Interviewer: A tyrosine sits on a loop of the target, with charged residues close by and helices alongside. What protein is this, and what faces it?

Designer: It is a Mur ligase N-terminal catalytic domain-containing protein from a Chloroflexota bacterium, possibly just one domain of it. A 68-residue minibinder lays two helices across the site. All structures and outcomes here express a prediction model's view of the interface, with nothing measured in a lab.

Interviewer: The target sequence is: MRLDELARGAGAVLEGDPEVEITGIAYDSRRVSPGDLFVAVHGLHVDGHHYVGDAVAKGAAAIALERRVEVPKGVAVLRMPSTRIGLAELSAEFYGPVR

The starting binder is: MEISEEQEEEIEREIKFIIYHIENLIGAIEYLAKNYGERLTPESIRAAILFHLDNLRENIKELIELIQ

This is the structural model for those sequences.
């Protein structure tokens, strides 16, 4: 699925290459596969925003963020007010039936 | 069972990630329930829930393997 299609479905602001191909979704940096959109969620004990570098090193094609953090140059970013809500929207859009 | 300091740290990290996966599953269920019948089809809701459940199940499996 193209990143711009996924961003539109979730109402996210896209920064970078809109034509990036997304092949999966991950929110646990330890389970990122090449081509994943890594969604950084701030939980009670784990803050995914601290793992953006790790996610990119594992081959994340794009990063979804709810606050500003350093992102390696050339990596596309989805910005949204809440990545927890966005993760639900993105998961439904990506793994749901093709429309 | 013999638990080194390194294994204890791994267990603690896995527990924190289990909580993280549970938080995201709850958030997904809450959002999907509040937005059922608008932009999202029942099939897309099912797929999102199953995605989160699979992630949680795998993390629990990893923890069980650590403590065996």
């Amino acid at each position: 699925m193209r990143l711009d299609e996924l961003a539109r479905g979730a109402g996210a602001v896209l920064e970078g290459d809109p034509e990036v191909e997304i092949t999966g979704i991950a929110y646990d940096s330890r389970r990122v596969s090449p081509g994943d959109l890594f969604v950084a969620v701030h939980g009670l004990h784990v803050d995914g925003h601290h793992y953006v570098g790790d996610a990119v090193a594992k081959g994340a094609a794009a990063i979804a963020l709810e606050r500003r953090v350093e992102v390696p140059k050339g990596v596309a970013v989805l910005r949204m007010p809440s990545t927890r809500i966005g993760l639900a929207e993105l998961s439904a859009e990506f793994y749901g039936p093709v429309r | 069972m013999e638990i080194s300091e390194e294994q204890e740290e791994e267990i603690e990290r896995e527990i924190k990630f289990i909580i993280y996966h549970i938080e995201n599953l709850i958030g997904a269920i809450e959002y999907l329930a509040k937005n059922y019948g608008e932009r999202l089809t029942p099939e897309s809701i099912r797929a999102a829930i199953l995605f989160h459940l699979d992630n949680l199940r795998e993390n629990i499996k990893e923890l069980i393997e650590l403590i065996q």

What happens with His52Tyr and Glu62Asp, both in the binder's second helix?

Designer: The pair is predicted to strengthen binding and becomes the best design so far. His52 rests against the target's Leu87. Tyrosine also reaches target Tyr27 and Ala88 and hydrogen-bonds to the Ala88 backbone, while Asp62 keeps the salt bridge to target Arg31. The longer ring with its hydroxyl is the likelier cause, though the mutations come together.

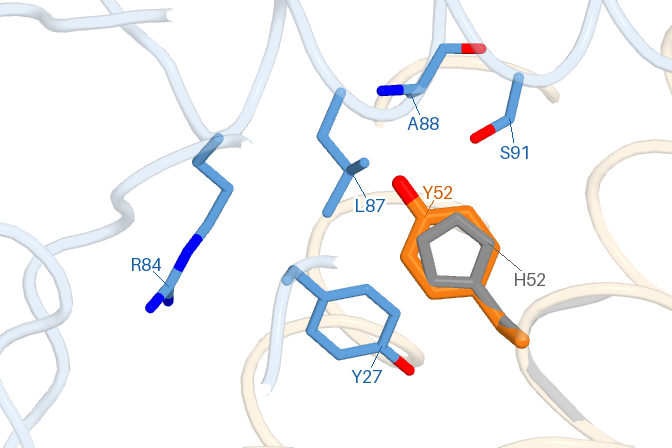
His52Tyr beside target Tyr27, Leu87 and Ala88, with the old side chain gray, the new one orange and the target's residues blue. Throughout, dashed lines are the polar contacts of just the one model drawn; the text counts only contacts that most of the models share.

Interviewer: On that design, what about Tyr20Phe and Leu32Asn in the first helix?

Designer: Predicted binding weakens, so neither stays. Phenylalanine keeps the ring contacts but cannot make Tyr20's hydrogen bonds to the backbone of target Tyr27 and Val41. Leu32 lies against target Ala88, whereas asparagine only grazes Ala92. The binder's Tyr31 also loses its hydrogen bond to target Glu89, so several losses may contribute.

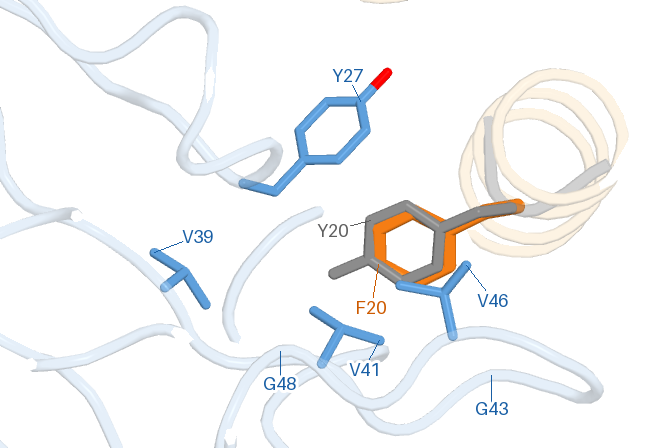
Tyr20Phe with target Tyr27, Val41, Gly43 and Val46.

Interviewer: And Phe17Tyr in the first helix, with Arg39Lys in the binder's loop?

Designer: Binding is predicted to stay about the same, and the variant is set aside. Either ring at 17 covers target Asp28, Arg30 and Val46, and either positive side chain at 39 pairs with target Glu89. These conservative swaps seem to do the same jobs.

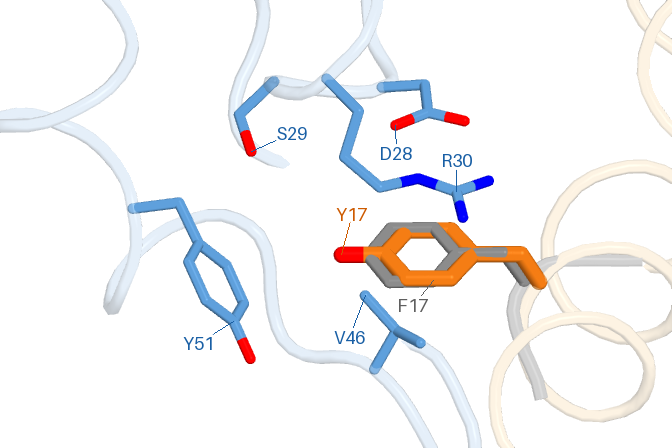
Phe17Tyr near target Asp28, Arg30 and Val46.

Interviewer: How do Asn55Trp and Glu58Asn fare in the second helix?

Designer: They are predicted to weaken binding sharply, and the model cannot place the binder reliably. Beforehand, Asn55 touches target Tyr27 and Glu58 forms a salt bridge with target Arg31. Tryptophan may be too bulky, and asparagine removes the charge, but there are no trustworthy new contacts to check. Both are dropped.

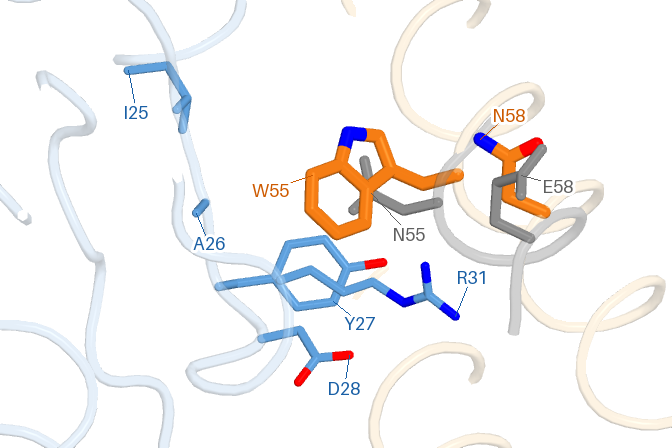
Asn55Trp and Glu58Asn with target Tyr27 and Arg31.

Interviewer: What about Ile19Leu in the first helix, together with Tyr52Trp?

Designer: Predicted binding falls steeply, with no dependable placement, so Ile19 and Tyr52 remain. Ile19 leans on target His45, and leucine is a modest change. I suspect more the double ring at 52, which may not fit where tyrosine meets target Tyr27, Leu87 and Ala88.

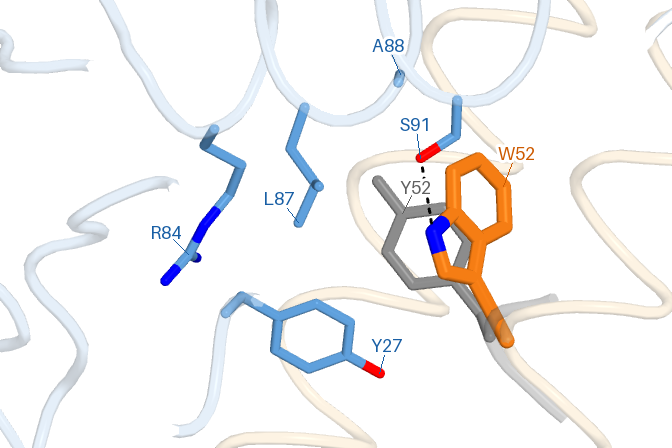
Tyr52Trp beside target Tyr27, Leu87 and Ala88.

Interviewer: Suppose the second helix takes Glu43Tyr and Ser44Met?

Designer: Modelled binding is essentially unchanged, and neither is adopted. Tyr43 gives up the glutamate's contact with target Pro97. Met44 keeps the serine's contact with target Ala92 and extends to Glu93 and Gly96. The gain and loss may cancel, or this edge may matter little.

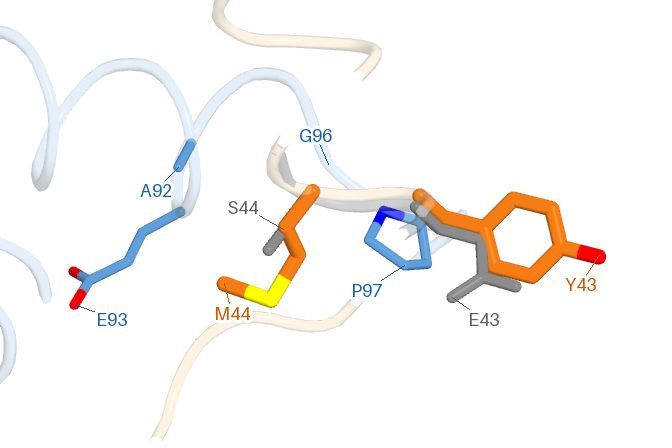
Ser44Met and Glu43Tyr with target Ala92, Glu93, Gly96 and Pro97.

Interviewer: What does Glu14Ser in the first helix do when paired with Phe17Tyr?

Designer: This variant is predicted to strengthen binding, and both mutations carry forward. Ser14 loses the glutamate's salt bridge to target Arg30, which now hydrogen-bonds to the binder's Asn59. Tyr17 keeps the phenylalanine's partners. Since Phe17Tyr makes little difference alongside Arg39Lys, the serine or the combination may be responsible, but the contacts don't clearly explain the gain.

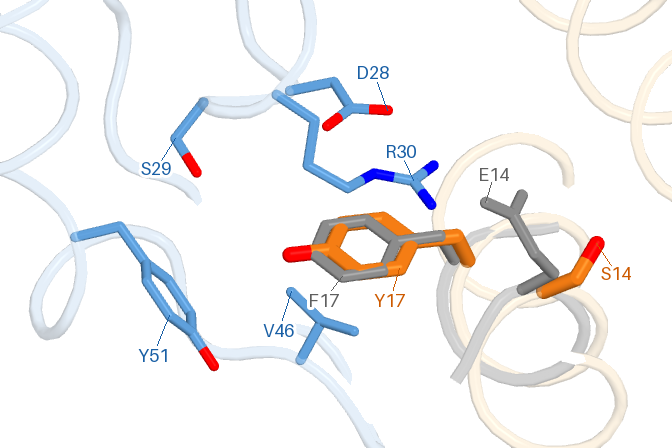
Phe17Tyr and Glu14Ser near target Asp28, Arg30 and Val46.

Interviewer: From there, what about Lys16Tyr in the first helix and Asn59Phe in the second?

Designer: A large drop in binding is predicted, and both are discarded. Tyr16 meets target His45 just as lysine does. Phe59 loses the hydrogen bond to target Arg30 and only brushes it. A bulky ring may suit that polar spot poorly, though these small contact changes hardly account for so large a drop.

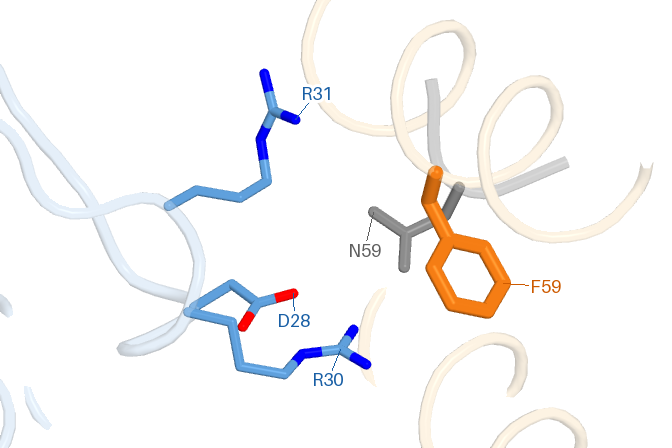
Asn59Phe near target Asp28, Arg30 and Arg31.

Interviewer: And Asn24Val with Tyr31Phe, both in the first helix?

Designer: They are expected to weaken binding greatly and are left behind. Val24 still touches target Tyr27 but has no polar group. Phe31 stays against target Ile85 and Glu89 and adds Ala88, yet loses the hydrogen bond to Glu89. The binder's Tyr52 also shifts its contacts. Polar tips plausibly matter at one or both mutated positions.

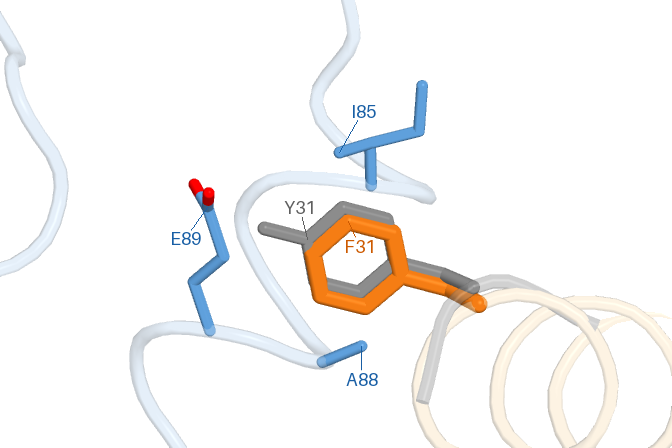
Tyr31Phe with target Ile85, Ala88 and Glu89.

Interviewer: What comes of Tyr17Asp and Ala28Pro in that same helix?

Designer: Binding is predicted to be much weaker, and the binder's position becomes uncertain, so neither is kept. Aspartate removes the ring lying over target Asp28, Arg30 and Val46, and could repel Asp28. The binder's Ala28 only skims target Ala88, but proline there may break the helix.

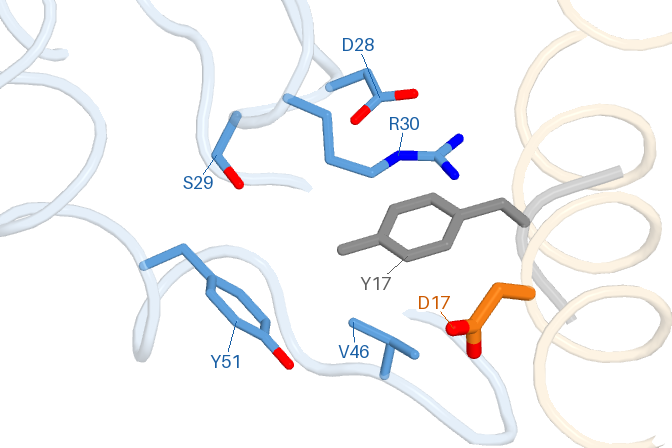
Tyr17Asp near target Asp28, Arg30 and Val46.

Interviewer: How about Gly27Asp in the first helix, plus Tyr52Phe?

Designer: The prediction is far weaker binding, which rules the pair out. Asp27 gains a salt bridge to target Arg84, which glycine scarcely reaches. However, Phe52 loses target Tyr27 and the hydrogen bond to Ala88, while picking up Ser91. The binder's Lys16 and Ile19 also leave target His45. A new salt bridge may count for little if the helices sit differently.

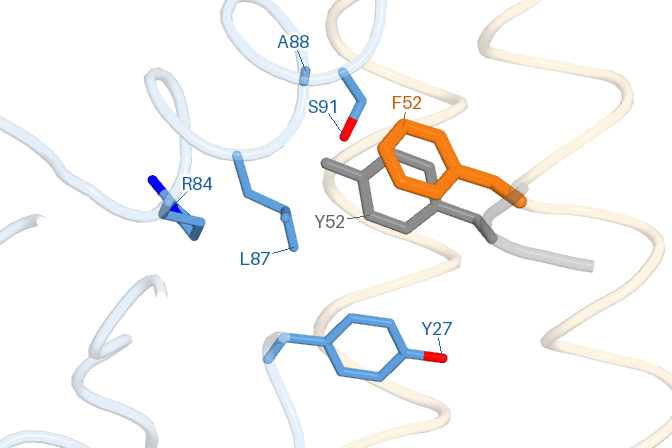
Tyr52Phe beside target Tyr27, Leu87, Ala88 and Ser91.

Interviewer: What if Asn24Leu comes with Ala48Ile in the second helix?

Designer: That is predicted to weaken binding substantially, and the best design so far stands. Leu24 adds target Val41 to Tyr27, and Ile48 meets target Ser91 and Ala92 as alanine does. Elsewhere, the binder's Tyr31 loses target Ile85 and its hydrogen bond to Glu89. The extra bulk may push neighboring contacts out of place.

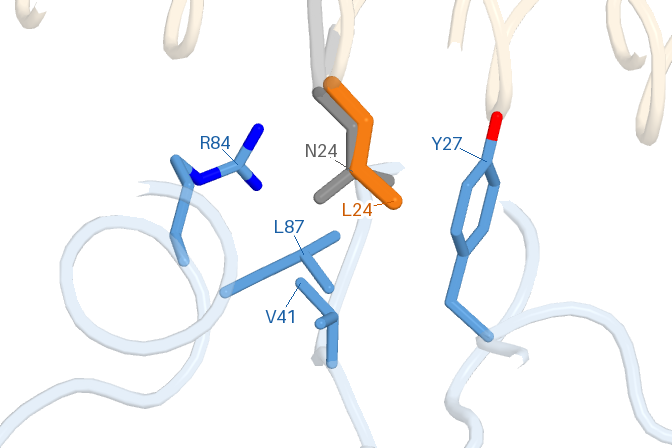
Asn24Leu with target Tyr27, Val41, Arg84 and Leu87.

Interviewer: And Tyr20Ile with Phe51Trp, one on each helix?

Designer: Expected binding suffers heavily, so both are dropped. Trp51 keeps target Ile25, Tyr27, Ser91 and Tyr95, adds Leu87 and hydrogen-bonds to Tyr95. Ile20, though, loses contact with target Tyr27 and the backbone hydrogen bonds. That loss echoes Tyr20Phe and is my main suspect, without clearing the tryptophan.

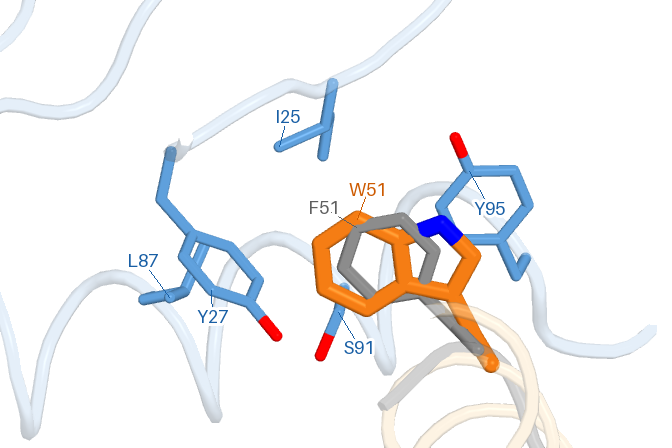
Phe51Trp among target Ile25, Tyr27, Leu87, Ser91 and Tyr95.

Interviewer: What about Leu40Tyr in the binder's loop, with Asn59Ala?

Designer: Together they are predicted to strengthen binding, giving a new best design so far. Leu40 hardly reaches target Ala92, while tyrosine lies against both Ala92 and Glu89. Ala59 gives up the hydrogen bond to target Arg30, which therefore seems dispensable. Target Arg31 trades the binder's Asp62 for Asp54 and Asn55, and the binder's Asn24 regains a hydrogen bond to target Arg84. The added ring coverage or this rearrangement could explain the gain.

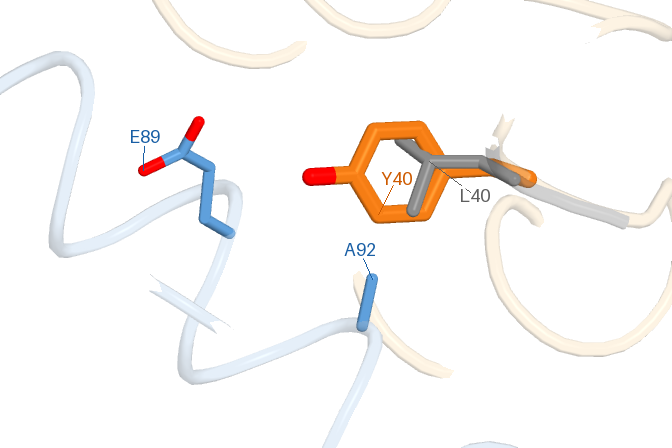
Leu40Tyr with target Glu89 and Ala92.

Interviewer: With those in place, how do Asn24Arg and Leu32Trp do?

Designer: Weaker binding is predicted, and neither is retained. Arg24 touches target Tyr27 and Val41 but loses the hydrogen bond to Arg84, and the binder's Glu23 loses its salt bridge to that arginine. Trp32 makes fuller contact with target Ala88, while the binder's Tyr52 loses its packing there. Like charges and crowding are both plausible causes.

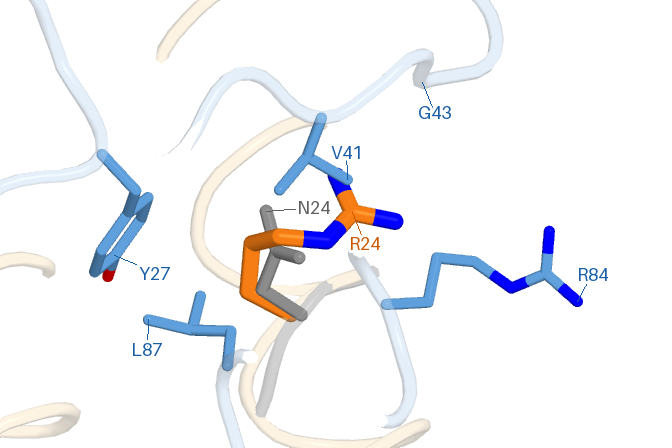
Asn24Arg near target Tyr27, Val41 and Arg84.

Interviewer: And Glu23Trp in the first helix, with Phe51Ile?

Designer: The model expects these to weaken binding, so the design stays as it is. Trp23 still contacts target Leu44 and Arg84, but without the glutamate's salt bridge to Arg84 or hydrogen bond to the Leu44 backbone. Ile51 keeps only target Tyr95, losing Ile25, Tyr27 and Ser91. Either the missing charge or the missing ring could be costly.

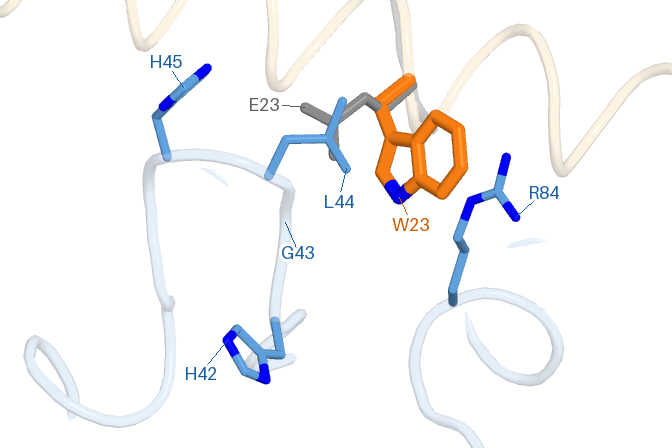
Glu23Trp with target Gly43, Leu44 and Arg84.

Interviewer: What happens with Tyr31Asp and Glu43Leu?

Designer: Predicted binding weakens drastically, no reliable arrangement emerges, and both are rejected. Aspartate replaces the ring against target Ile85 and would bring a negative charge near target Glu89. Glu43 merely touches target Pro97 and is replaced without apparent harm in an earlier variant, so position 31 is the likelier cause.

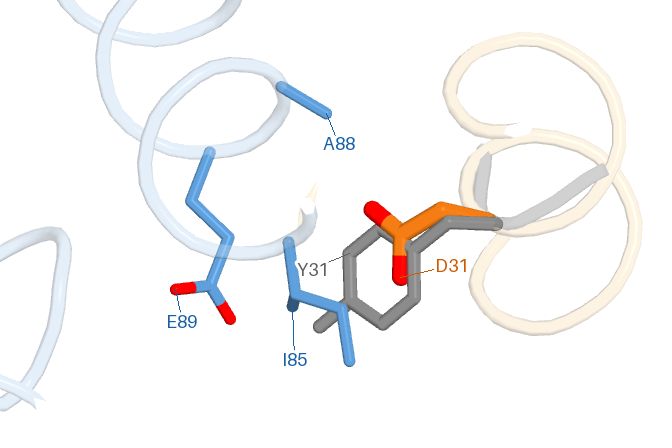
Tyr31Asp laid onto the earlier design's pose, with target Ile85, Ala88 and Glu89.

Interviewer: How about His21Arg in the first helix, with Ala48Thr?

Designer: They are predicted to weaken binding and are not carried forward. His21 hydrogen-bonds to target Tyr27 and Asp28. Arginine forms a salt bridge with Asp28 instead, but sits near the target's positive Arg30 and Arg31. Thr48 swaps alanine's close fit against target Ser91 and Ala92 for a hydrogen bond to the Ala92 backbone. Repulsion or poorer packing may outweigh the new bonds.

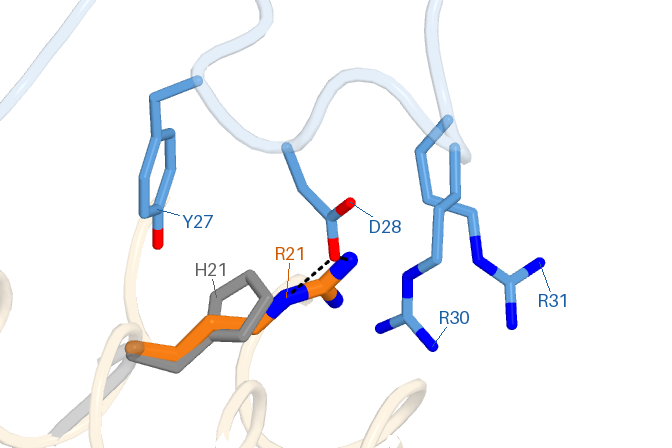
His21Arg with target Tyr27, Asp28, Arg30 and Arg31.

Interviewer: Which design comes out best overall?

Designer: The one carrying Glu14Ser, Phe17Tyr, Leu40Tyr, His52Tyr, Asn59Ala and Glu62Asp. It is predicted to bind much more strongly than the starting design, and its modelled interface is confident.

Its sequence is: MEISEEQEEEIERSIKYIIYHIENLIGAIEYLAKNYGERYTPESIRAAILFYLDNLREAIKDLIELIQ

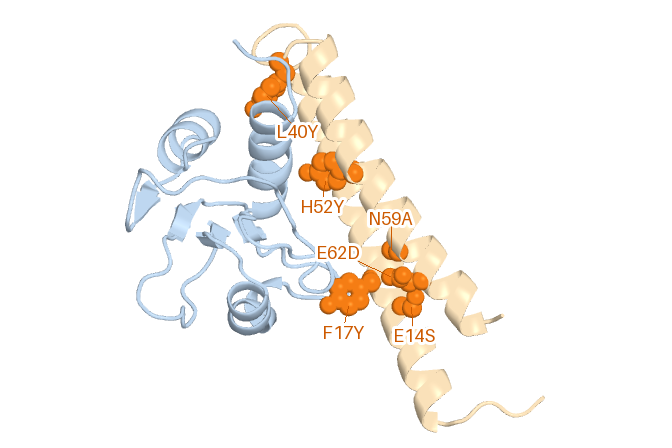
The whole final complex, with the target pale blue, the binder pale orange and the side chains that differ from the start as orange spheres.

Interviewer: So what does this target want from a binder?

Designer: The predictions favor surrounding target Tyr27 with the binder's Tyr20, His21, Asn24, Phe51, Tyr52 and Asn55. Because mutations come in pairs, each preference is an inference. Tyrosine suits binder positions 20, 31 and 52, where the ring covers surface and the hydroxyl can reach target backbone or Glu89. Phenylalanine or tyrosine works at 17, phenylalanine at 51 and tyrosine at 40.

The favored designs keep small polar residues at 24 and 55, a neutral hydrogen-bonding ring at 21 and alanine at 48. They also place Glu23 by target Arg84, and Asp54 and Glu58 by target Arg31, while positions 43 and 44 appear tolerant.

The predictions argue against removing the hydroxyls at 20, 31 and 52, adding bulk at 24, 48, 55 or 59, putting tryptophan at 52 or proline within a helix, and bringing like charges near the target's arginines, Asp28 or Glu89.